Designing a minibinder against a phosphate ABC transporter ATP-binding protein

The chemical problem at this site is that greasy and charged groups sit side by side. The target, the ATP-binding protein of a phosphate ABC transporter from Planctomycetota, presents tryptophan, phenylalanine and tyrosine rings among several arginines, many of these on loops. A binder has to cover the rings while leaving the nearby charges with either water or a suitable partner.

The target sequence is: MCTVPDLTVEAGERVVIVGDNGAGKTTLLRVVVGLERDYDGVCRVDAVWRDIAFVHQHPFLFRGTVLSNVTYGLCARRVSRNTARKQALYWLDRLGVARLADANSQTLSGGERRRVALARALAVDPALLVLDEPLADMDDQGAEAARTVLAELSRATIMIASPTQPPEGLATRVYRLANAAFEKEHSK

The starting design, an 85-residue minibinder, is: SNDGKIVDGMPLPVELIIMQLSPHLPEELLDEVDKIRKKGRVKVKEIKKLLRKILDYLADNGMELENISEDQVIEMFEKFIEENN

All structures and effects on binding here are computed, not measured, and reflect how a structure prediction model judges the interface. Mutations always refer to the binder, and each design is built on the best design so far and compared with it.

1. L21M+L25V+E28K changes the loop after the binder's first helix and the start of helix 2. L21 rests against the target's F60 and F62, while L25 and E28 only graze target A76 and R78, respectively. The result is expected to be a weaker binder, so the starting design stays. No reliable bound arrangement emerges, which leaves no new contacts to inspect. A flexible methionine may fit the two rings less well than leucine, but the other mutations could also be responsible.

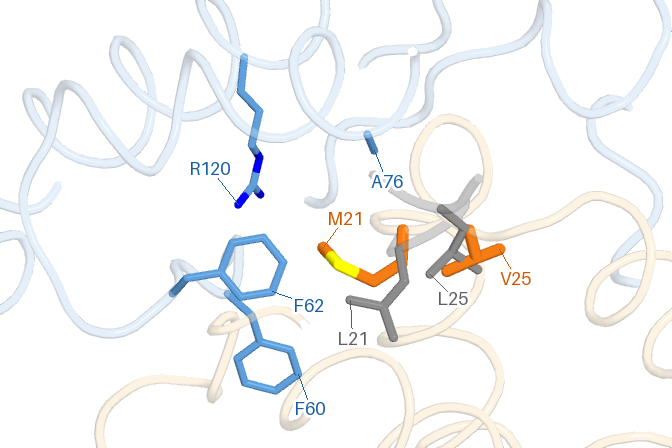
L21M and L25V are shown with old side chains in gray, new ones in orange, and target F60, F62, A76 and R120 in blue. In every panel, a dashed line is a polar contact in that particular model; a bond that most other predictions lack is treated as absent in the text.

2. L21W+S22I replaces the same leucine and its loop neighbor S22, which lightly brushes target W49, I52 and R77. This pair is also expected to give a weaker binder and is dropped. The model cannot place it with confidence. Tryptophan may be too bulky beside target F60 and F62, although its effect cannot be separated from that of the isoleucine.

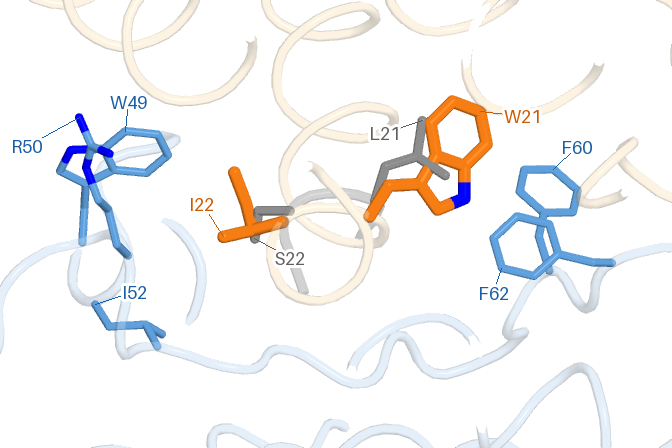
S22I and L21W are shown with target W49, R50, I52, F60 and F62.

3. In Q20Y+Y57I, the loop residue Q20 starts out against target H56 and F60, and Y57 in helix 3 has only marginal contact with target A76. A weaker binder is expected, and neither mutation is kept. Without a dependable pose, the contacts offer no explanation. Tyrosine might crowd position 20, or removing the ring at 57 might disturb the binder's own packing.

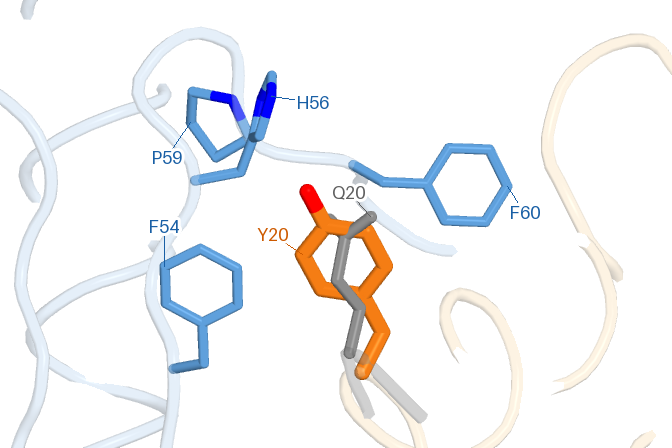
Q20Y is shown with target F54, H56, P59 and F60.

4. L16I+L58V exchanges two helical leucines. L16 in helix 1 skims target L35, F54 and H56, and L58 in helix 3 leans on target F62. The design is expected to be a weaker binder and is set aside. Its placement on the target is uncertain. Both replacements branch at the beta carbon, which helices generally accommodate less well than leucine, so the cost may lie partly in the fold.

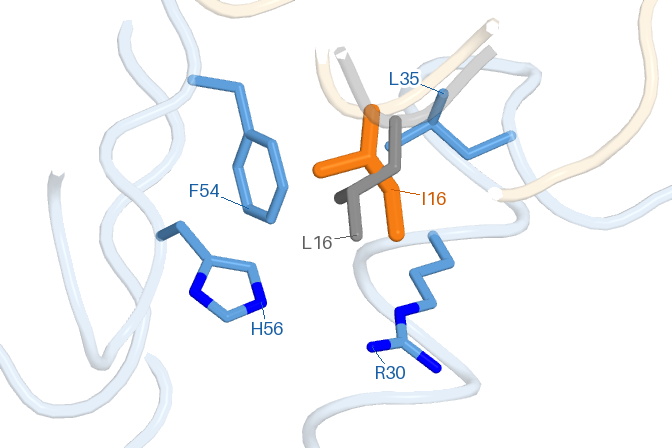
L16I is shown with target R30, L35, F54 and H56.

5. E27K+L58K+E66R introduces three basic side chains. E27 in helix 2 forms a salt bridge with target R50, and L58 touches target F62. E66, in the loop after helix 3, pairs its backbone with target L61, hydrogen bonds to target S105 and Q106, and forms a salt bridge with target R113. This design is expected to be a much weaker binder and is discarded. No convincing complex is predicted. Charge repulsion is a likely contributor, since two acids that face arginines become positive, and lysine also replaces a hydrophobic contact.

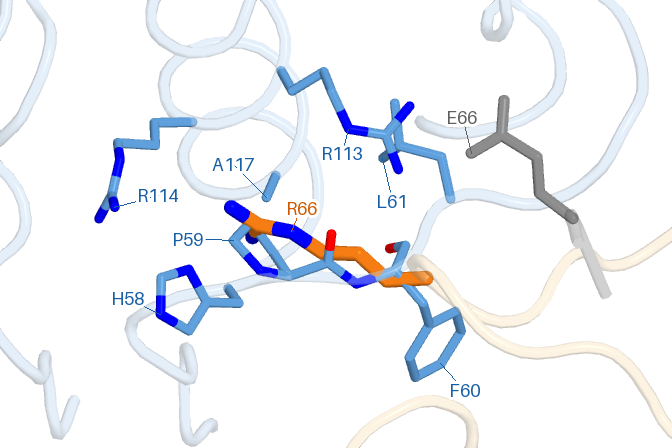
E66R is shown on the variant laid onto the earlier design's pose, near target F60, L61, R113 and R114.

6. L25Y+P26W puts aromatic rings at two loop positions that only just reach target A76. The expectation is a much weaker binder, leaving the starting design as the best design so far. There is no trustworthy pose to interpret. Losing proline may loosen the turn into helix 2, or the large rings may simply lack room.

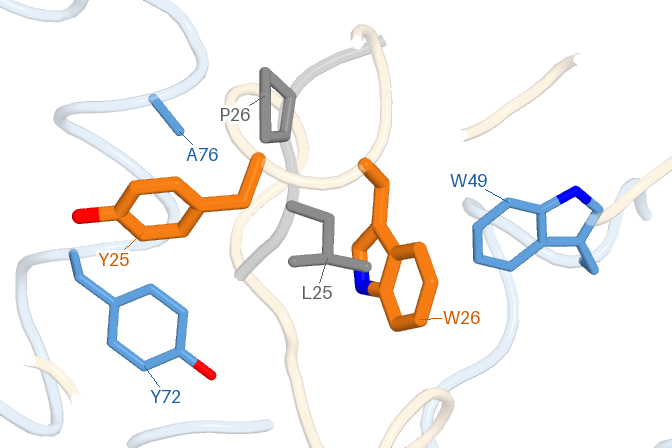
L25Y and P26W are shown with target W49, Y72 and A76.

7. D34A+G62S alters D34 in helix 2, which lies against target W49 and hydrogen bonds to it, and the loop residue G62, whose backbone bonds to target Y72. Binding is expected to be about the same, and the mutations are not carried forward. A34 makes only glancing contact with target W49 and R50, S62 preserves the backbone bond, and binder E66 loses its contacts with target Q106. The D34 hydrogen bond therefore appears dispensable here, unless the serine compensates for it.

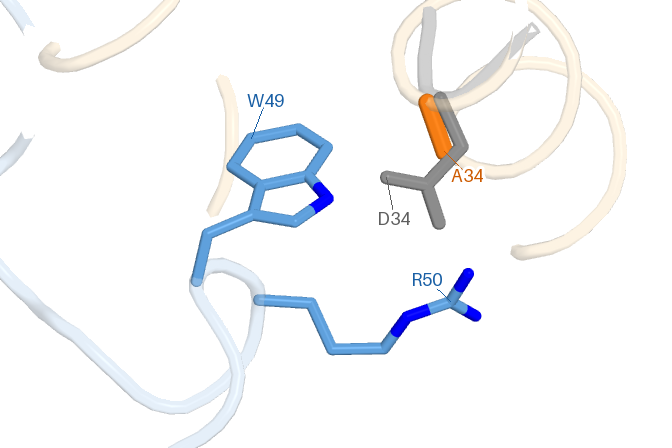
D34A is shown with target W49 and R50.

8. P23F+H24F+E66D changes both contact loops. P23 touches target V124 and makes a backbone hydrogen bond to target R77, H24 sits against target F62 and R120, and E66 holds the polar network around target S105 and R113. This combination is expected to be a stronger binder and becomes the best design so far. F23 gives up the backbone bond but spreads over target D51, I52, A53 and V124. F24 keeps the histidine's partners and adds target Y72 and G73. The shorter D66 retains the salt bridge, the serine hydrogen bond and the backbone pairing, while binder L58 leaves target F62. Broader nonpolar burial by the new rings is a plausible reason, though no single mutation is isolated.

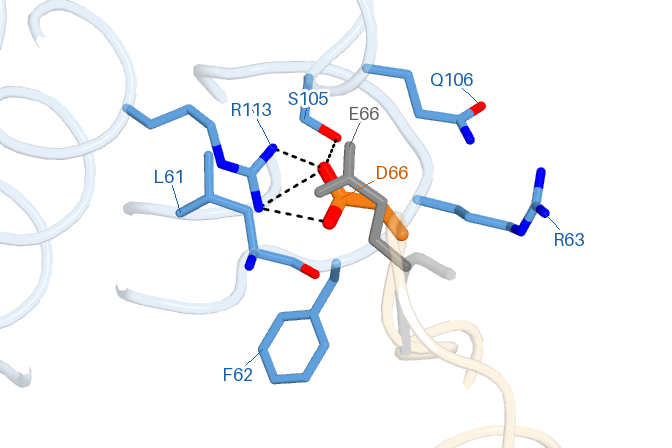
E66D is shown with target L61, F62, R63, S105, Q106 and R113.

9. F24I+E27K+E64M removes the ring lying against target F62, Y72, G73 and R120. E27 by now hardly reaches target R50, while the loop residue E64 has both a backbone pairing and a salt bridge with target R63. The variant is expected to be a weaker binder, so design 8 stands. I24 loses target R120, M64 keeps the backbone pairing without the salt bridge, and K27 remains peripheral. Binder F23 also moves off target D51, I52 and A53 toward target R77 and R120. The smaller side chain at 24 and the loss of negative charge could each contribute.

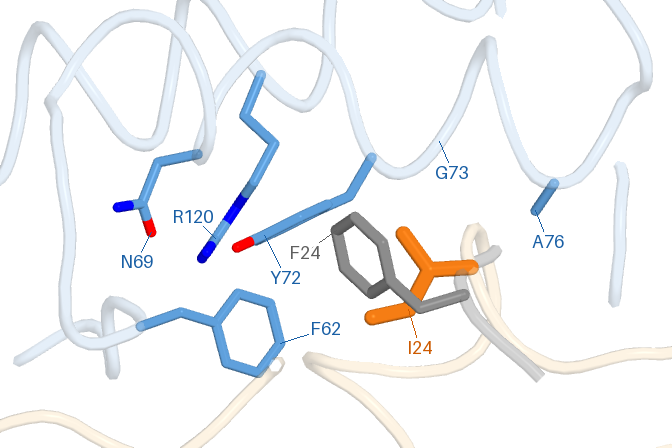
F24I is shown with target F62, N69, Y72, G73, A76 and R120.

10. S22V+L65F changes one residue in each contact loop. At this stage S22 touches target W49, and L65 lies across target F60 and F62. A stronger binder is expected, and both mutations are carried forward. V22 reaches target R50 as well as W49. F65 keeps both aromatic partners and adds a backbone hydrogen bond to target R63, while binder R37 gains a bond to the backbone of target G34. Valine may cover the tryptophan better than serine, and phenylalanine may suit the neighboring rings, but their shares of the gain are unknown.

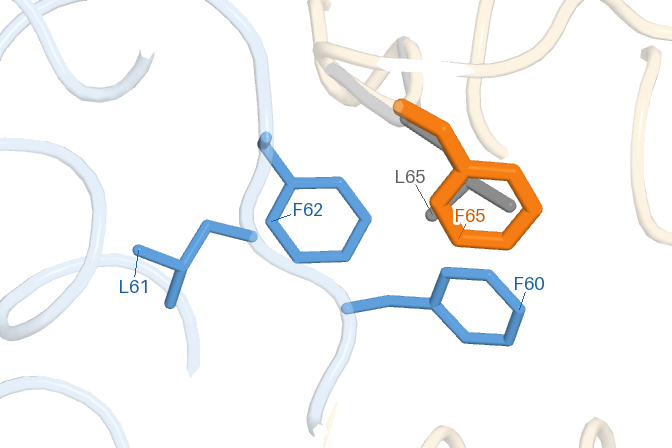
L65F is shown with target F60, L61 and F62.

11. V22W+N61M enlarges the valine nestled against target W49 and R50 and replaces N61 in helix 3, which grazes target Y72. This is expected to be a much weaker binder, and design 10 remains the best design so far. The prediction settles on no reliable complex. The space at 22 may be too tight for tryptophan, although a cost from the methionine cannot be excluded.

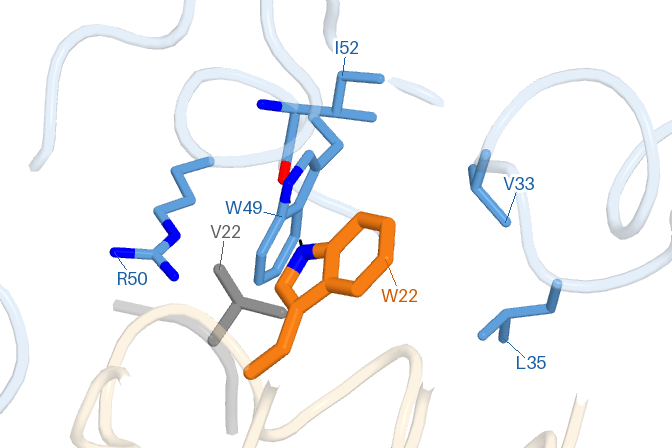
V22W is shown with target V33, L35, W49, R50 and I52.

12. V22M+F65L lengthens that same valine and restores leucine where F65 meets target F60, F62 and R63. The design is expected to be a weaker binder and is not kept. M22 touches target W49 but no longer R50, and binder D34 loses its hydrogen bond to that tryptophan. L65 still contacts both rings but lacks the backbone bond to target R63. This supports V22 and F65 as a pair without showing which matters more.

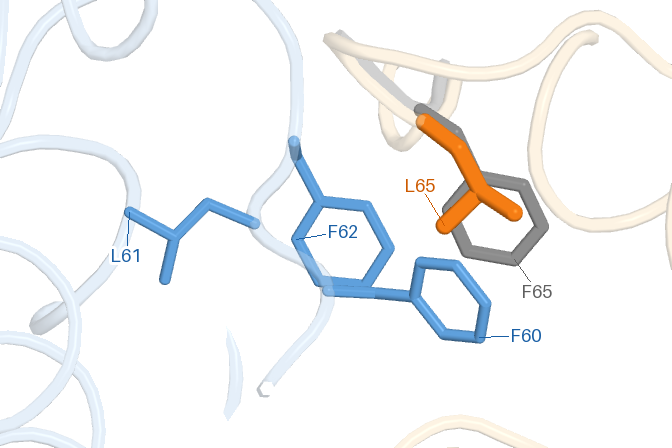
F65L is shown with target F60, L61 and F62.

13. P11L+M63I replaces a helix 1 proline that has no consistent target contact and a loop methionine that sits against target F62 and Y72. The outcome is expected to be a stronger binder, making this the best design so far. L11 still has no lasting contact and I63 keeps the same partners, but the binder shifts on the target. In helix 1, P13 now meets target W49 and I17 meets target I52 and F54, while binder L12, E15 and L16 lose contacts. Removing the proline may let this helix settle differently, though a role for isoleucine remains possible.

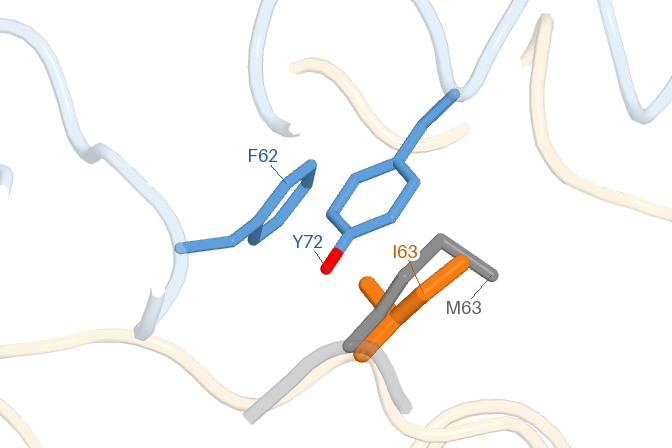
M63I is shown with target F62 and Y72.

14. Q20D+I47L changes Q20, which in the current pose hydrogen bonds to target R120, and I47 in helix 3, which has no steady contact with the target. This design is expected to be a stronger binder, and both mutations stay. D20 forms a salt bridge with target R120, while L47 remains off the interface. Giving the arginine a charged partner is the likeliest explanation, and tyrosine in design 3 offers no such charge. An indirect effect of L47 is not ruled out.

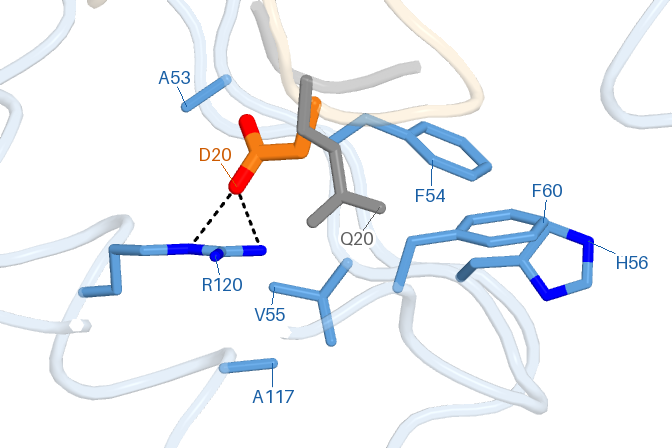
Q20D is shown with target F54, H56, F60 and R120.

15. F23P+I63M+D66E returns three loop positions to their starting residues. F23 covers target D51, I52, A53, R77, V124 and P126, I63 touches target F62 and Y72, and D66 bonds to target L61, S105, Q106 and R113. The variant is expected to be a comparable binder, so design 14 is retained. P23 covers less surface but regains its backbone bond to target R77, and M63 keeps the same partners. E66 retains the bonds to target S105 and R113, with its backbone now bonding to target R63. These three mutations thus seem jointly dispensable in this background. That hints at H24F and P11L as contributors to the earlier gains, although opposing effects could be cancelling here.

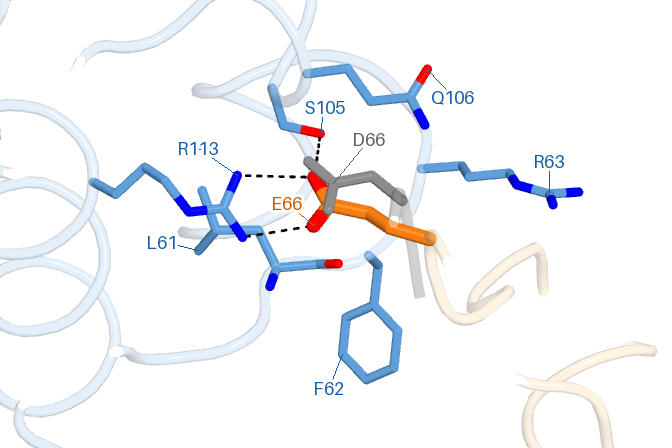
D66E is shown with target L61, F62, R63, S105, Q106 and R113.

The best design overall is design 14, which carries P11L+Q20D+S22V+P23F+H24F+I47L+M63I+L65F+E66D. It has a confidently predicted interface and is expected to be a much stronger binder than the starting design.

Its sequence is: SNDGKIVDGMLLPVELIIMDLVFFLPEELLDEVDKIRKKGRVKVKELKKLLRKILDYLADNGIEFDNISEDQVIEMFEKFIEENN

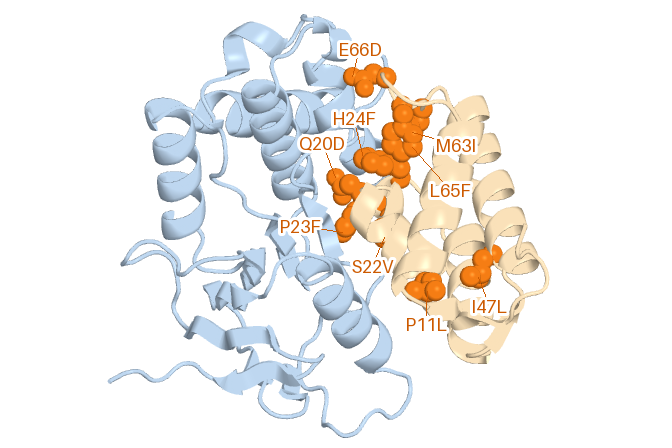
The whole final complex is shown with the target in pale blue, the binder in pale orange, and side chains that differ from the start as orange spheres.

The predictions favor a binder that covers two hydrophobic patches. The target's F60, F62 and Y72 are met mainly by binder M19, L21, F24, I63 and F65, and the favored combinations have phenylalanine at 24 and 65. The target's W49 is surrounded by binder P13, I17 and V22, together with L30, V33, D34 and R37 from helix 2. A compact side chain such as valine appears to suit position 22.

Around those patches, the predictions favor acids facing arginines: binder D20 with target R120, D31 with target R50, E64 with target R63, and D66 with target R113. Binder positions 64 and 66 also pair their backbones with the target's loop. There seems to be latitude for phenylalanine or proline at 23, isoleucine or methionine at 63, and either acid at 66.

The disfavored designs put positive charge opposite the arginines, remove the acid at 64, replace L21, swap helical leucines for beta-branched residues, or add large rings at 20, 22, 25 and 26. Each of those changes comes with other mutations, so treat them as predicted risks whose individual costs remain unknown.